Target, a type 1 glutamine amidotransferase-like domain-containing protein from Bacillus pseudomycoides, possibly one domain of it: MKEVKKKIVKLKIKKFPNRKWGILMRKMILYSDQIQEDRKLDYELLRLLNKENPSIAYLRSSSDETGKYFNNVVKYYRDLGISKVEYFDLDKEYDERKVNNIFNYDAIHLSGGNTFRFLNSLRKRNLLHSLKSYVENGGVLIGVSAGSIIVSVKYSPPIICK
Starting binder, a 73-residue minibinder: MLTKKEYKEIIKNLLENYKETGSDYEVLISLNNPDFVKELEKIVGKDSDDDDDTIDIFLDDEDEVDKFIKKLK

Co-folded model of the target and the binder:
């Protein structure tokens, strides 16, 4: 029996007809996971970043107390030639000044974990609007598992207080 | 592993978010769900032999977006 292979969905949408693609484009990469290699999607990430050794801000909603998850992510990106990966914590080690620096990175990686907790943390820290602006200005969002769901979430008033 | 429902939600949200943005969109999604792959291939109308790893969804305006959302029902 043939094993099911991953497919990549390439979704491209023009906002304004009769324009060339690629001008002022929102860019997102949504992984199912990064436990197993997804080299086709990895190469698309490298193409979108179009920079040697781009910087990645790794953002977590639950503290990585042992460093287990961050070490795995560092290794994953190092295998792609990316050595500039920094850890940012929305939980026990939260530092507003440090976290606000994520928008200066070439990409922001939204980790896996609990989707509700992650979204609640982003709203509590007023980061959703900034993430939306980051992508509108050419920043690359990387979602993995729950992070992929979070990347797709539309900012909607009002149900969760800021 | 994302479920079929979660993949649908992701794509529908991205399409709805497009309506509220001022920018073109490029999103690459690892699709690890064979039932949803079949659904997307039916919508796109693509016959794949065994060497095409990519499903292209290229939408040129809001009308095409609206039609695609309806097909994801």
């Amino acid at each position: 029996m043939k094993e099911v292979k991953k497919k990549i969905v390439k979704l491209k949408i023009k906002k304004f007809p009769n324009r060339k693609w690629g001008i002022l484009m929102r860019k997102m990469i949504l992984y199912s996971d990064q436990i197993q290699e997804d080299r086709k999607l990895d190469y698309e990430l490298l193409r979108l970043l179009n920079k040697e050794n781009p910087s990645i801000a790794y953002l977590r909603s639950s503290s990585d107390e042992t460093g287990k998850y961050f070490n795995n992510v560092v290794k994953y990106y190092r295998d792609l030639g990316i050595s500039k990966v920094e850890y940012f914590d929305l939980d026990k080690e939260y530092d507003e000044r440090k976290v606000n620096n994520i928008f200066n990175y070439d990409a922001i990686h939204l980790s896996g974990g609990n989707t509700f907790r992650f979204l609640n943390s982003l709203r509590k820290r007023n980061l959703l609007h900034s993430l939306k602006s980051y992508v509108e200005n050419g920043g690359v969002l990387i979602g993995v598992s729950a992070g992929s769901i979070i990347v797709s979430v539309k900012y909607s008033p009002p149900i969760i207080c800021k | 592993m994302l479920t079929k429902k979660e993949y649908k939600e992701i794509i529908k949200n991205l399409l709805e978010n497009y309506k509220e943005t001022g920018s073109d969109y490029e999103v690459l999604i690892s699709l690890n769900n064979p039932d949803f792959v079949k659904e997307l291939e039916k919508i796109v109308g693509k016959d794949s032999d065994d060497d095409d790893d990519t499903i292209d969804i290229f939408l040129d305006d809001e009308d095409e977006v609206d039609k695609f959302i309806k097909k994801l029902k």

The site centers on two target strands, Lys7 to Lys14 and Arg26 to Tyr31. The binder's first strand (Tyr25 to Leu31) forms backbone hydrogen bonds with both, and its second (Thr54 to Leu59) with the former. Binder helix 1 lies against the target's Ser148, Ile149 and Ser152. The target's many lysines make the site strongly basic, though Glu44 adds a local negative charge. Poses and rankings here are all predicted by computer; nobody has measured them. Each design is compared with the incumbent, the best design so far.

Problem: The first design carries p.Tyr25Phe/Val27Ile/Ser48Thr. In the starting binder, strand residue Tyr25 touches the target's Ile13, Arg26 and Met28, and its neighbor Val27 touches Met28 and Leu30. Loop residue Ser48 only grazes Lys7. How does the trio fare?

Solution: It underperforms the starting binder in silico, which remains the incumbent. Phe25 no longer reaches Met28, while Ile27 adds Leu11. Elsewhere, Leu14 loses Leu11 and Ile29 loses Val9. Those losses may matter, but the three substitutions can't be separated.

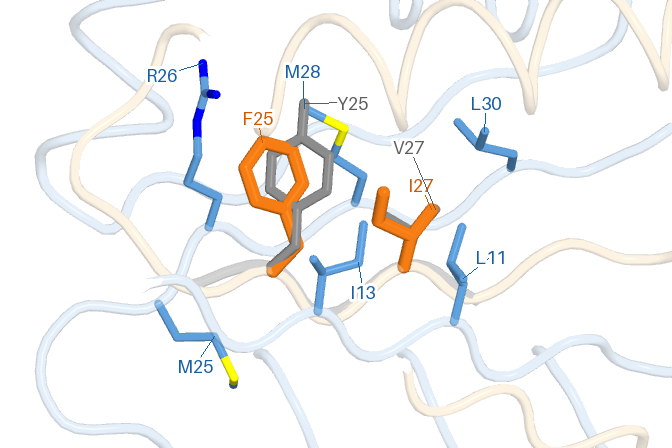
Close-up of p.Tyr25Phe/Val27Ile, with the old side chains gray, the new ones orange, and target residues including Leu11, Ile13 and Met28 blue. Dashes in these pictures mark polar contacts in a single prediction; the text counts only contacts that most of the models share.

Problem: Now p.Asp53Ser alone. Loop residue Asp53 makes a salt bridge with the target's Lys40 and pairs backbone to backbone with Ile8. What does removing the charge do?

Solution: Very little: the design performs on a par with the incumbent in silico, and Asp53 stays. Ser53 keeps the backbone pairing and hydrogen-bonds to Lys40. That polar contact probably makes up for the lost charge pair.

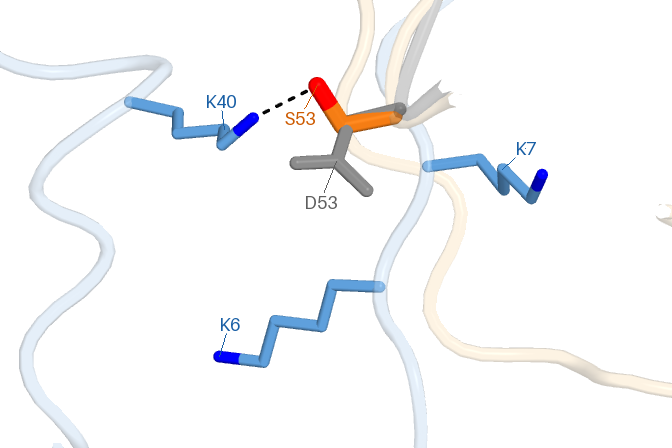
Close-up of p.Asp53Ser beside the target's Lys6, Lys7 and Lys40.

Problem: The next design is p.Lys19Tyr/Asp24Leu/Ile57Trp. Lys19, in helix 1, bonds through its backbone to the target's Lys15. The side chain of loop residue Asp24 bonds to the backbone of Lys15, and Ile57 on strand 2 lies against Val9 and Leu11. Can the interface take all three?

Solution: It underperforms by a wide margin in silico, and the starting binder is still the one to beat. The predicted pose is too uncertain to read contacts from, so no cause can be assigned. All three substitutions add bulk or remove charge, and any of them could be responsible.

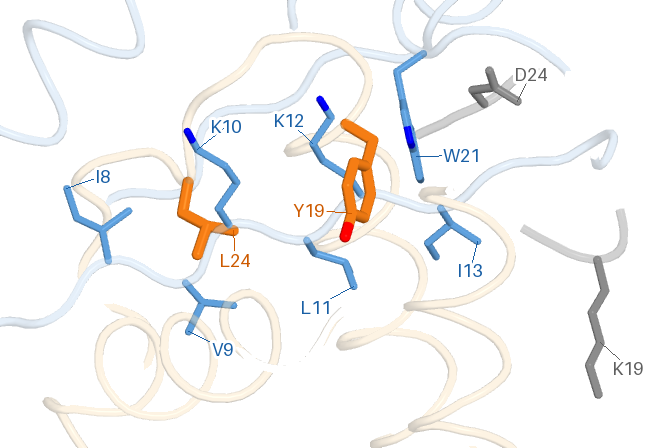
Close-up of p.Lys19Tyr/Asp24Leu, laid onto the earlier design's pose, near target residues including Lys12, Ile13 and Trp21.

Problem: Consider p.Tyr18Arg/Ile29Ala/Asp61Asn. Helix residue Tyr18 touches the target's Ile13, Lys14 and Lys15, Ile29 on strand 1 touches Val9 and Leu30, and loop residue Asp61 lies loosely near Lys14 and Pro17. Does the design gain or lose?

Solution: It underperforms in silico, so none of the three is kept. Arg18 retains Ile13 but drops its side-chain contacts with both lysines, and Ala29 loses Val9. A likely reason is that arginine brings positive charge to a basic patch while alanine fills less space.

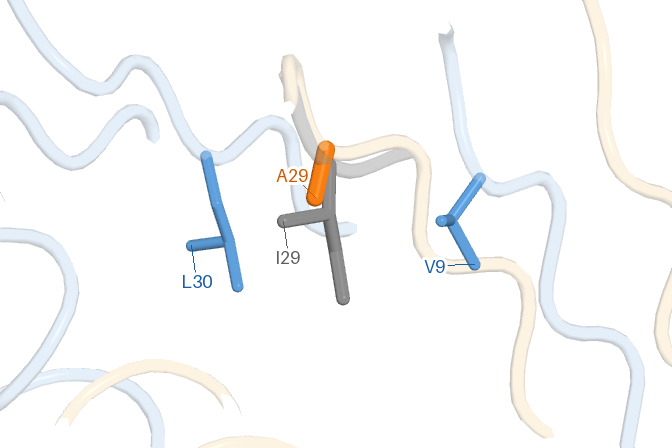
Close-up of p.Ile29Ala near the target's Val9 and Leu30.

Problem: One substitution this time, p.Thr54Tyr. Thr54 opens strand 2 and has only slight contact with the target's Ile8 and Lys10. What might a large aromatic residue do here?

Solution: The design outperforms the starting binder in silico and becomes the incumbent, carrying Tyr54 forward. Tyr54 lies against Ile8, Lys10 and Glu44 and hydrogen-bonds to Glu44. Since nothing else changed, the gain belongs to this substitution, probably because tyrosine offers both a broad surface and a polar group.

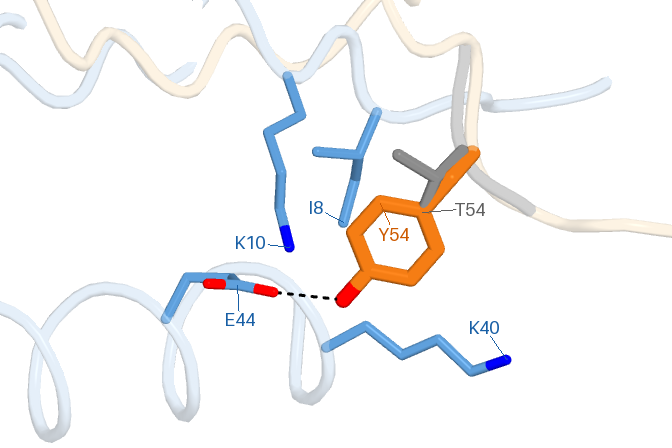
Close-up of p.Thr54Tyr among the target's Ile8, Lys10, Lys40 and Glu44.

Problem: On that background comes p.Thr21Asp/Val37Gln/Tyr54His. Thr21, late in helix 1, touches the target's Arg26 and bonds through its backbone to Lys15. Val37, in helix 2, touches Lys7, and Tyr54 has the contacts just described. Is histidine a fair stand-in for tyrosine?

Solution: The design matches the incumbent in silico, without displacing it. His54 keeps Ile8, Lys10 and the Glu44 hydrogen bond but loses packing against Glu44. Asp21 forms a salt bridge with Arg26, and Gln37 bonds to the backbone of Lys5 and Lys7. These new polar contacts may offset the losses, though the trio hides each one's share.

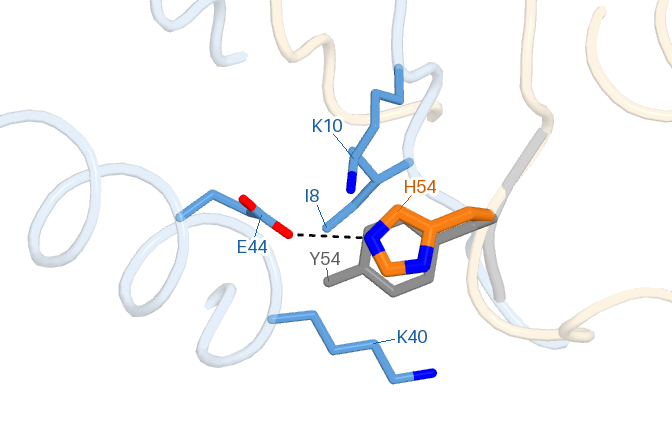
Close-up of p.Tyr54His among the target's Ile8, Lys10, Lys40 and Glu44.

Problem: Take p.Glu26Val/Tyr54Ile/Leu59Ala. On strand 1, Glu26 forms a salt bridge with the target's Arg47 and touches Lys12, Met25 and Leu48. Tyr54 holds Ile8, Lys10 and Glu44, while Leu59, ending strand 2, rests on Ile13. What follows from three smaller, nonpolar side chains?

Solution: A large drop: the design far underperforms the incumbent in silico, and Tyr54 stays. Val26 has no salt bridge, Ile54 touches only Lys10, and Ala59 still meets Ile13. The lost polar contacts are a plausible cause, but the blame can't be divided.

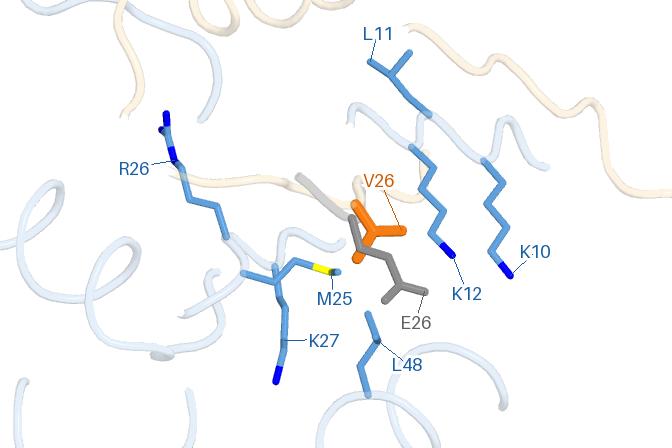
Close-up of p.Glu26Val near target residues including Lys12, Met25, Arg47 and Leu48.

Problem: Here the pair is p.Asp24Glu/Phe58Ile. Asp24 now forms a salt bridge with the target's Arg19, bonds to the backbone of Lys15, and touches Lys14, Trp21 and Met25. Phe58 on strand 2 covers Lys10 and Lys12. Does a longer acid, paired with a smaller nonpolar residue, change the ranking?

Solution: No real difference appears in silico, and the incumbent holds. Glu24 touches Lys14, Lys15 and Met25 but loses the salt bridge, and Ile58 makes only faint contact with Lys12. The contacts look poorer than the ranking, and they don't explain the tie.

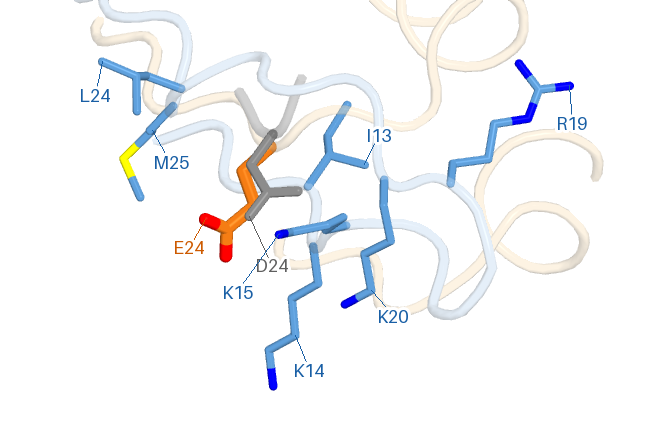
Close-up of p.Asp24Glu near target residues including Lys14, Lys15, Arg19 and Met25.

Problem: Strand 1 returns with p.Tyr25Met/Asp60Asn. Tyr25 touches the target's Ile13, Arg26 and Met28 and hydrogen-bonds to Arg26. Loop residue Asp60 lies loosely near Lys14 and Pro17. Can a flexible, nonpolar side chain replace the aromatic one?

Solution: The design outperforms the incumbent in silico and takes its place, so Met25 and Asn60 join Tyr54. Met25 keeps Ile13 and Arg26 but gives up Met28 and the side-chain hydrogen bond. Asn60 remains a weak neighbor. The contact list doesn't account for the gain, and the two changes share the credit.

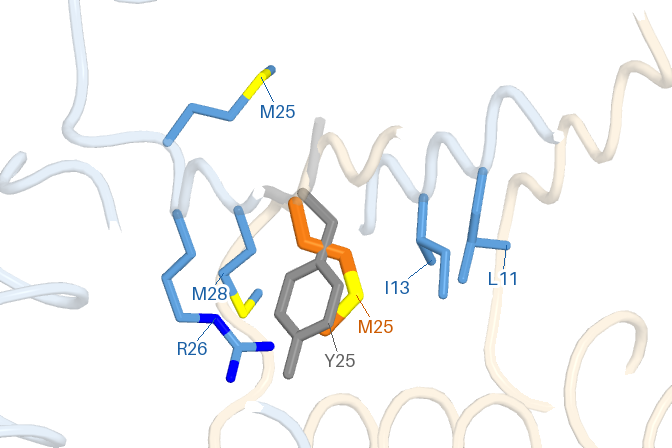
Close-up of p.Tyr25Met near target residues including Ile13, Arg26 and Met28.

Problem: The next design holds p.Tyr18Met/Thr21Trp/Asp24Val. Tyr18 touches the target's Ile13 and Lys15, Thr21 hydrogen-bonds to Arg26, and Asp24 has its salt bridge with Arg19 and its bond to the backbone of Lys15. What happens as this corner turns nonpolar?

Solution: The design underperforms badly in silico, leaving the incumbent unchanged. Met18 keeps only Ile13. Trp21 gains Arg26 and Tyr155, yet Val24 can form neither of Asp24's side-chain polar contacts. Losing a negative charge beside basic residues probably hurts, although the other two substitutions may contribute.

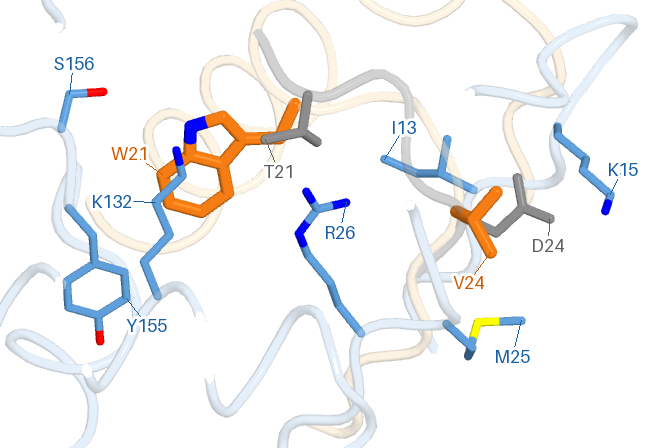
Close-up of p.Thr21Trp/Asp24Val near target residues including Lys15, Arg26 and Tyr155.

Problem: Try p.Glu9Arg/Leu59Tyr. Glu9, in helix 1, has no lasting contact with the target, and Leu59 rests on the target's Ile13 while its backbone pairs with Lys12 and Lys14. Is there room for a larger residue at 59?

Solution: The design underperforms in silico, and Leu59 remains in the incumbent. Tyr59 keeps the backbone pairing but loses Ile13, while Arg9 still touches nothing. Tyrosine is perhaps too large or too polar for the place leucine fills, though Arg9 can't be excluded as a cause.

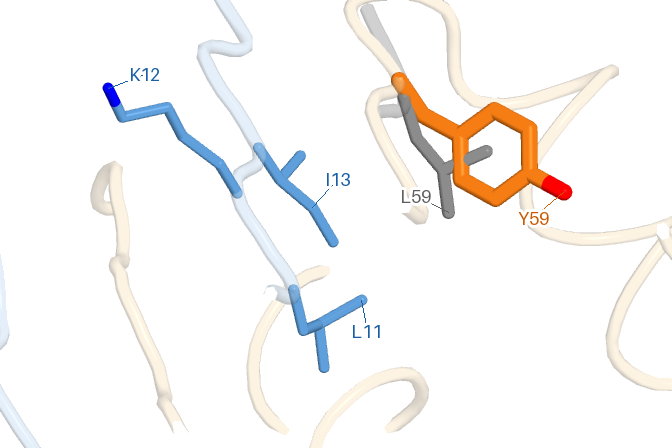
Close-up of p.Leu59Tyr near the target's Leu11, Lys12 and Ile13.

Problem: Three strand 1 neighbors change in p.Glu26Ile/Ile29Leu/Ser30Tyr. Glu26 pairs with the target's Arg47 though Glu44, a like charge, is close. Ile29 touches Val9 and Leu30, and Ser30 touches Tyr31 and hydrogen-bonds to Asp38. Where does this leave the design?

Solution: Behind the incumbent: it underperforms in silico. Ile26 swaps the salt bridge for contact with Lys27, Leu29 loses Val9, and Tyr30 trades its earlier side-chain contacts for Lys6 and Leu41. Leucine has the same size as isoleucine but a different shape, which may explain the lost Val9 contact. The drop itself has three possible sources.

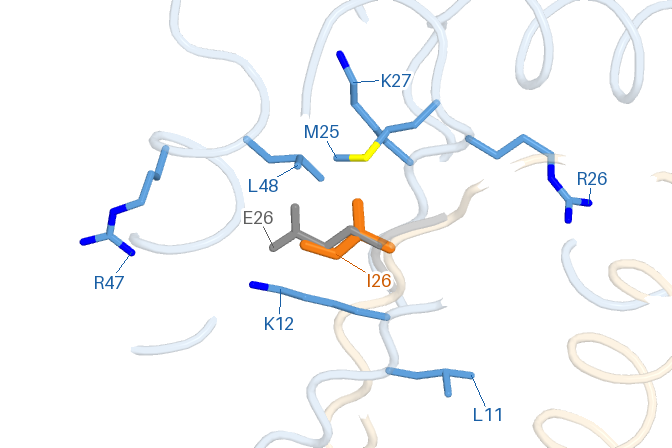
Close-up of p.Glu26Ile near target residues including Lys12, Met25, Lys27 and Arg47.

Problem: Now p.Met25Tyr/Ser48Asp/Asn60Asp, which restores the original residues at 25 and 60. Met25 touches the target's Ile13 and Arg26, Ser48 has no steady contact, and Asn60 sits loosely by Lys14 and Lys15. Does the return cost anything?

Solution: Yes, the design underperforms in silico, so Met25 and Asn60 stay. Tyr25 regains Met28 and the Arg26 hydrogen bond, yet the ranking falls. Counting contacts at position 25 therefore misleads. The result agrees with the earlier gain from methionine plus asparagine, with Asp48 as a complication.

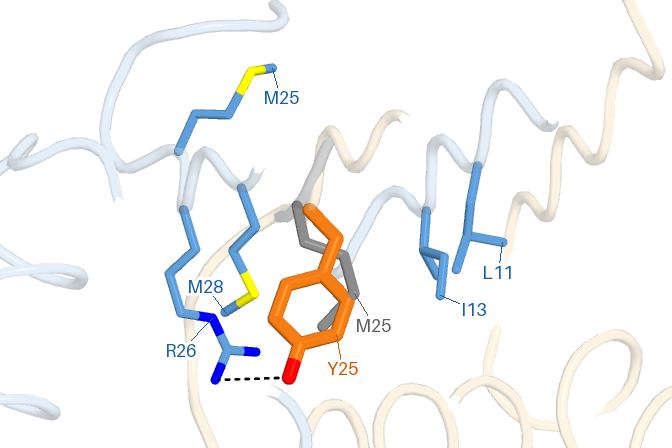
Close-up of p.Met25Tyr near target residues including Ile13, Arg26 and Met28.

Problem: Consider p.Asp24Glu/Ile29Glu/Asp53Asn. Asp24 contacts the target's Lys15 and Arg19, Ile29 lies on Val9 and Leu30, and Asp53 pairs with Lys40. Can strand 1 carry an acid at 29?

Solution: The design falls far short of the incumbent in silico, and its pose is too uncertain for contacts to be read. Glu29 is a reasonable suspect, since it puts a charge where the incumbent has a nonpolar contact. That remains an inference, because three residues changed.

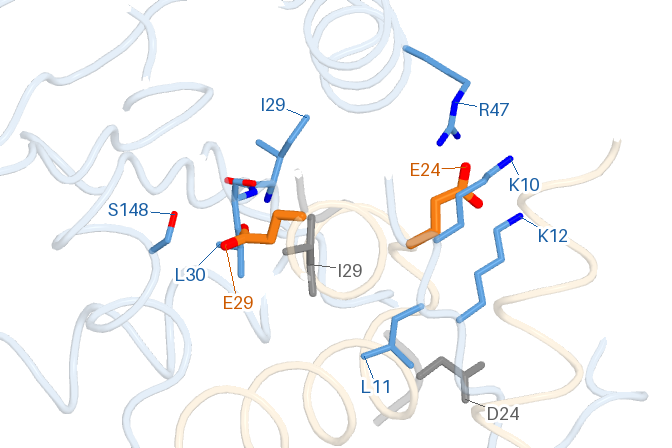
Close-up of p.Asp24Glu/Ile29Glu, laid onto the earlier design's pose, near target residues including Lys12, Leu30 and Arg47.

Problem: The pair p.Leu28Lys/Tyr54Ile alters both strands. Leu28 touches the target's Lys10, Ile29, Glu44 and Leu48, while Tyr54 covers Ile8, Lys10 and Glu44. Might a new charge pair with Glu44 repay the loss of the tyrosine?

Solution: It doesn't: the design underperforms heavily in silico, and the incumbent keeps both residues. Lys28 does form a salt bridge with Glu44 but loses Leu48, and Ile54 is left with Lys10 alone. One new charge pair probably can't offset the smaller contact surface, especially with another positive charge on a basic site.

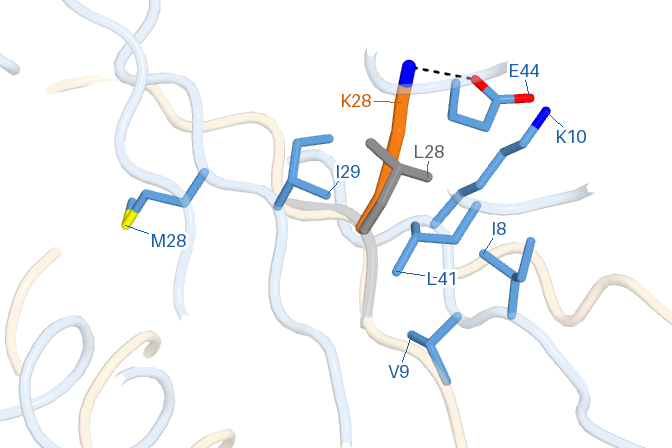
Close-up of p.Leu28Lys near target residues including Lys10, Ile29 and Glu44.

Problem: Milder changes make up p.Met1Tyr/Glu26Asp/Ile29Val. Met1 brushes the target's Ser32 and Ser145, Glu26 pairs with Arg47, and Ile29 touches Val9 and Leu30. Are such close relatives interchangeable?

Solution: Not as a set, for the design underperforms in silico and the incumbent stands. Asp26 preserves the salt bridge, whereas Val29 loses Val9. The smaller valine may simply fill less space, but Tyr1 and Asp26 came with it.

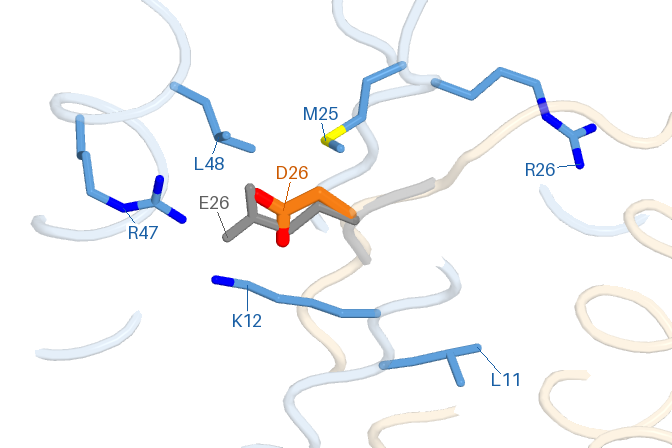
Close-up of p.Glu26Asp near target residues including Lys12, Met25 and Arg47.

Problem: The next design has p.Glu6Met/Glu26Leu. Glu6, in helix 1, touches the target's Ile149, and Glu26 has its salt bridge with Arg47 and contacts with Lys12 and Met25. Is that salt bridge essential?

Solution: Apparently not: the design draws level with the incumbent in silico, which is retained. Met6 still meets Ile149, and Leu26 keeps Lys12 and Met25 without the salt bridge. Relief from the nearby like charge of Glu44 may balance its loss, although Met6 might also contribute.

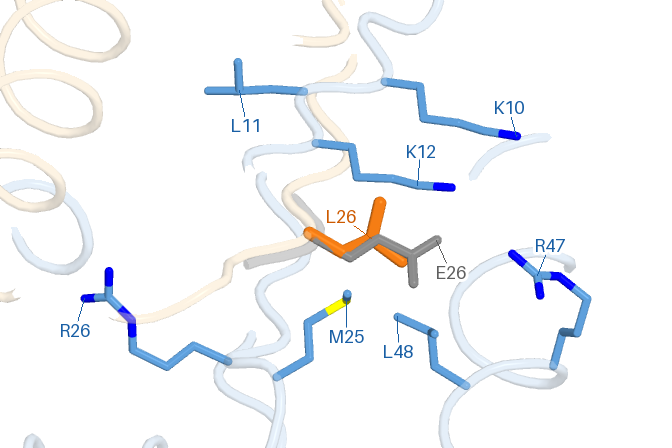
Close-up of p.Glu26Leu near target residues including Lys12, Met25, Arg47 and Leu48.

Problem: Next, p.Asn17Gln/Asn32Asp/Asp52Ser. In helix 1, Asn17 bonds to the backbone of the target's Ser152. Loop residue Asn32 grazes Ser32, and Asp52 bonds through its backbone to Lys7. What does this polar set do?

Solution: The design outperforms the incumbent in silico and replaces it, carrying all three forward. Gln17 hydrogen-bonds to Arg26 and Tyr155 and to the backbone of Val151, Ser152 and Val153. Asp32 gains Lys6 and Ser32 despite nearby Asp33, and Ser52 keeps its backbone bond. Glutamine's longer reach is a likely contributor, though not an isolated one.

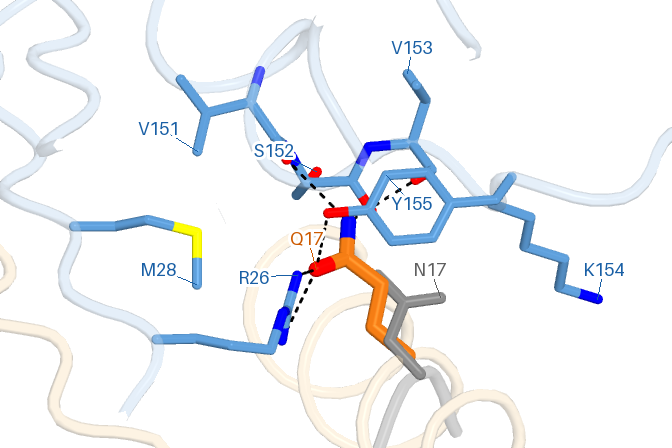
Close-up of p.Asn17Gln near target residues including Arg26, Ser152, Val153 and Tyr155.

Problem: On the updated background comes p.Glu26Leu/Val37Ile/Leu40Tyr. Glu26 keeps its Arg47 salt bridge, Val37 touches the target's Val4 and Lys7, and Leu40, also in helix 2, comes only loosely near Val9. Does extra bulk in helix 2 help?

Solution: The design far underperforms the incumbent in silico. Tyr40 gains Val9, Lys10 and Leu11, but Ile37 loses steady contact and Leu26 lacks the salt bridge. Leu26 was tolerated in an earlier pair, so the helix 2 changes are likelier suspects, perhaps because the added bulk fits poorly.

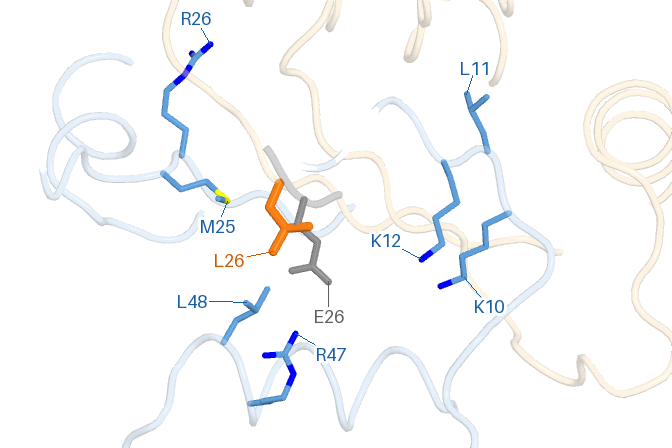
Close-up of p.Glu26Leu near target residues including Lys12, Met25, Arg47 and Leu48.

The overall best is therefore the design with p.Asn17Gln/Tyr25Met/Asn32Asp/Asp52Ser/Thr54Tyr/Asp60Asn, predicted to be far better than the starting binder: MLTKKEYKEIIKNLLEQYKETGSDMEVLISLDNPDFVKELEKIVGKDSDDDSDYIDIFLNDEDEVDKFIKKLK

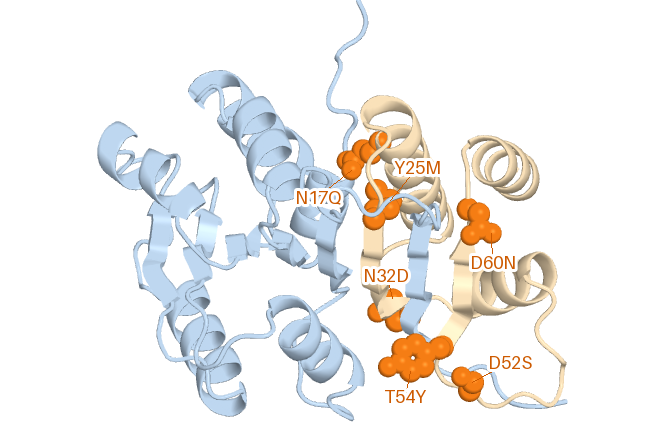
The whole final complex, with the target pale blue, the binder pale orange, and side chains that differ from the start shown as orange spheres.

What does this target want from a binder? The predictions favor two strands that keep their backbone pairing with the target's strands, backed by fitted side chains. The clearest lesson is position 54, where tyrosine alone brought a gain by covering Ile8, Lys10 and Glu44. Histidine was tolerated in company, while isoleucine appeared in two designs that fell far behind.

Position 29 seems to want isoleucine against Val9 and Leu30: alanine, leucine, valine and glutamate all came in losing sets, though never alone. Leucine at 28 and 59 is likewise the safer choice. Methionine at 25 is favored over tyrosine, for reasons the contacts don't show.

Around the target's basic residues, an acid at 24 looks useful, since leucine and valine there accompanied large losses. Position 53 needs only a polar partner for Lys40, as serine matched aspartate. Position 26 is more forgiving, because leucine held level in one pair. At 17, glutamine's wider set of hydrogen bonds is promising but unproven by itself.

The predictions advise against putting charge into nonpolar strand contacts, adding positive charge to this basic surface, or adding bulk to helix 2 merely to gain contacts. More contacts didn't always mean a better predicted binder.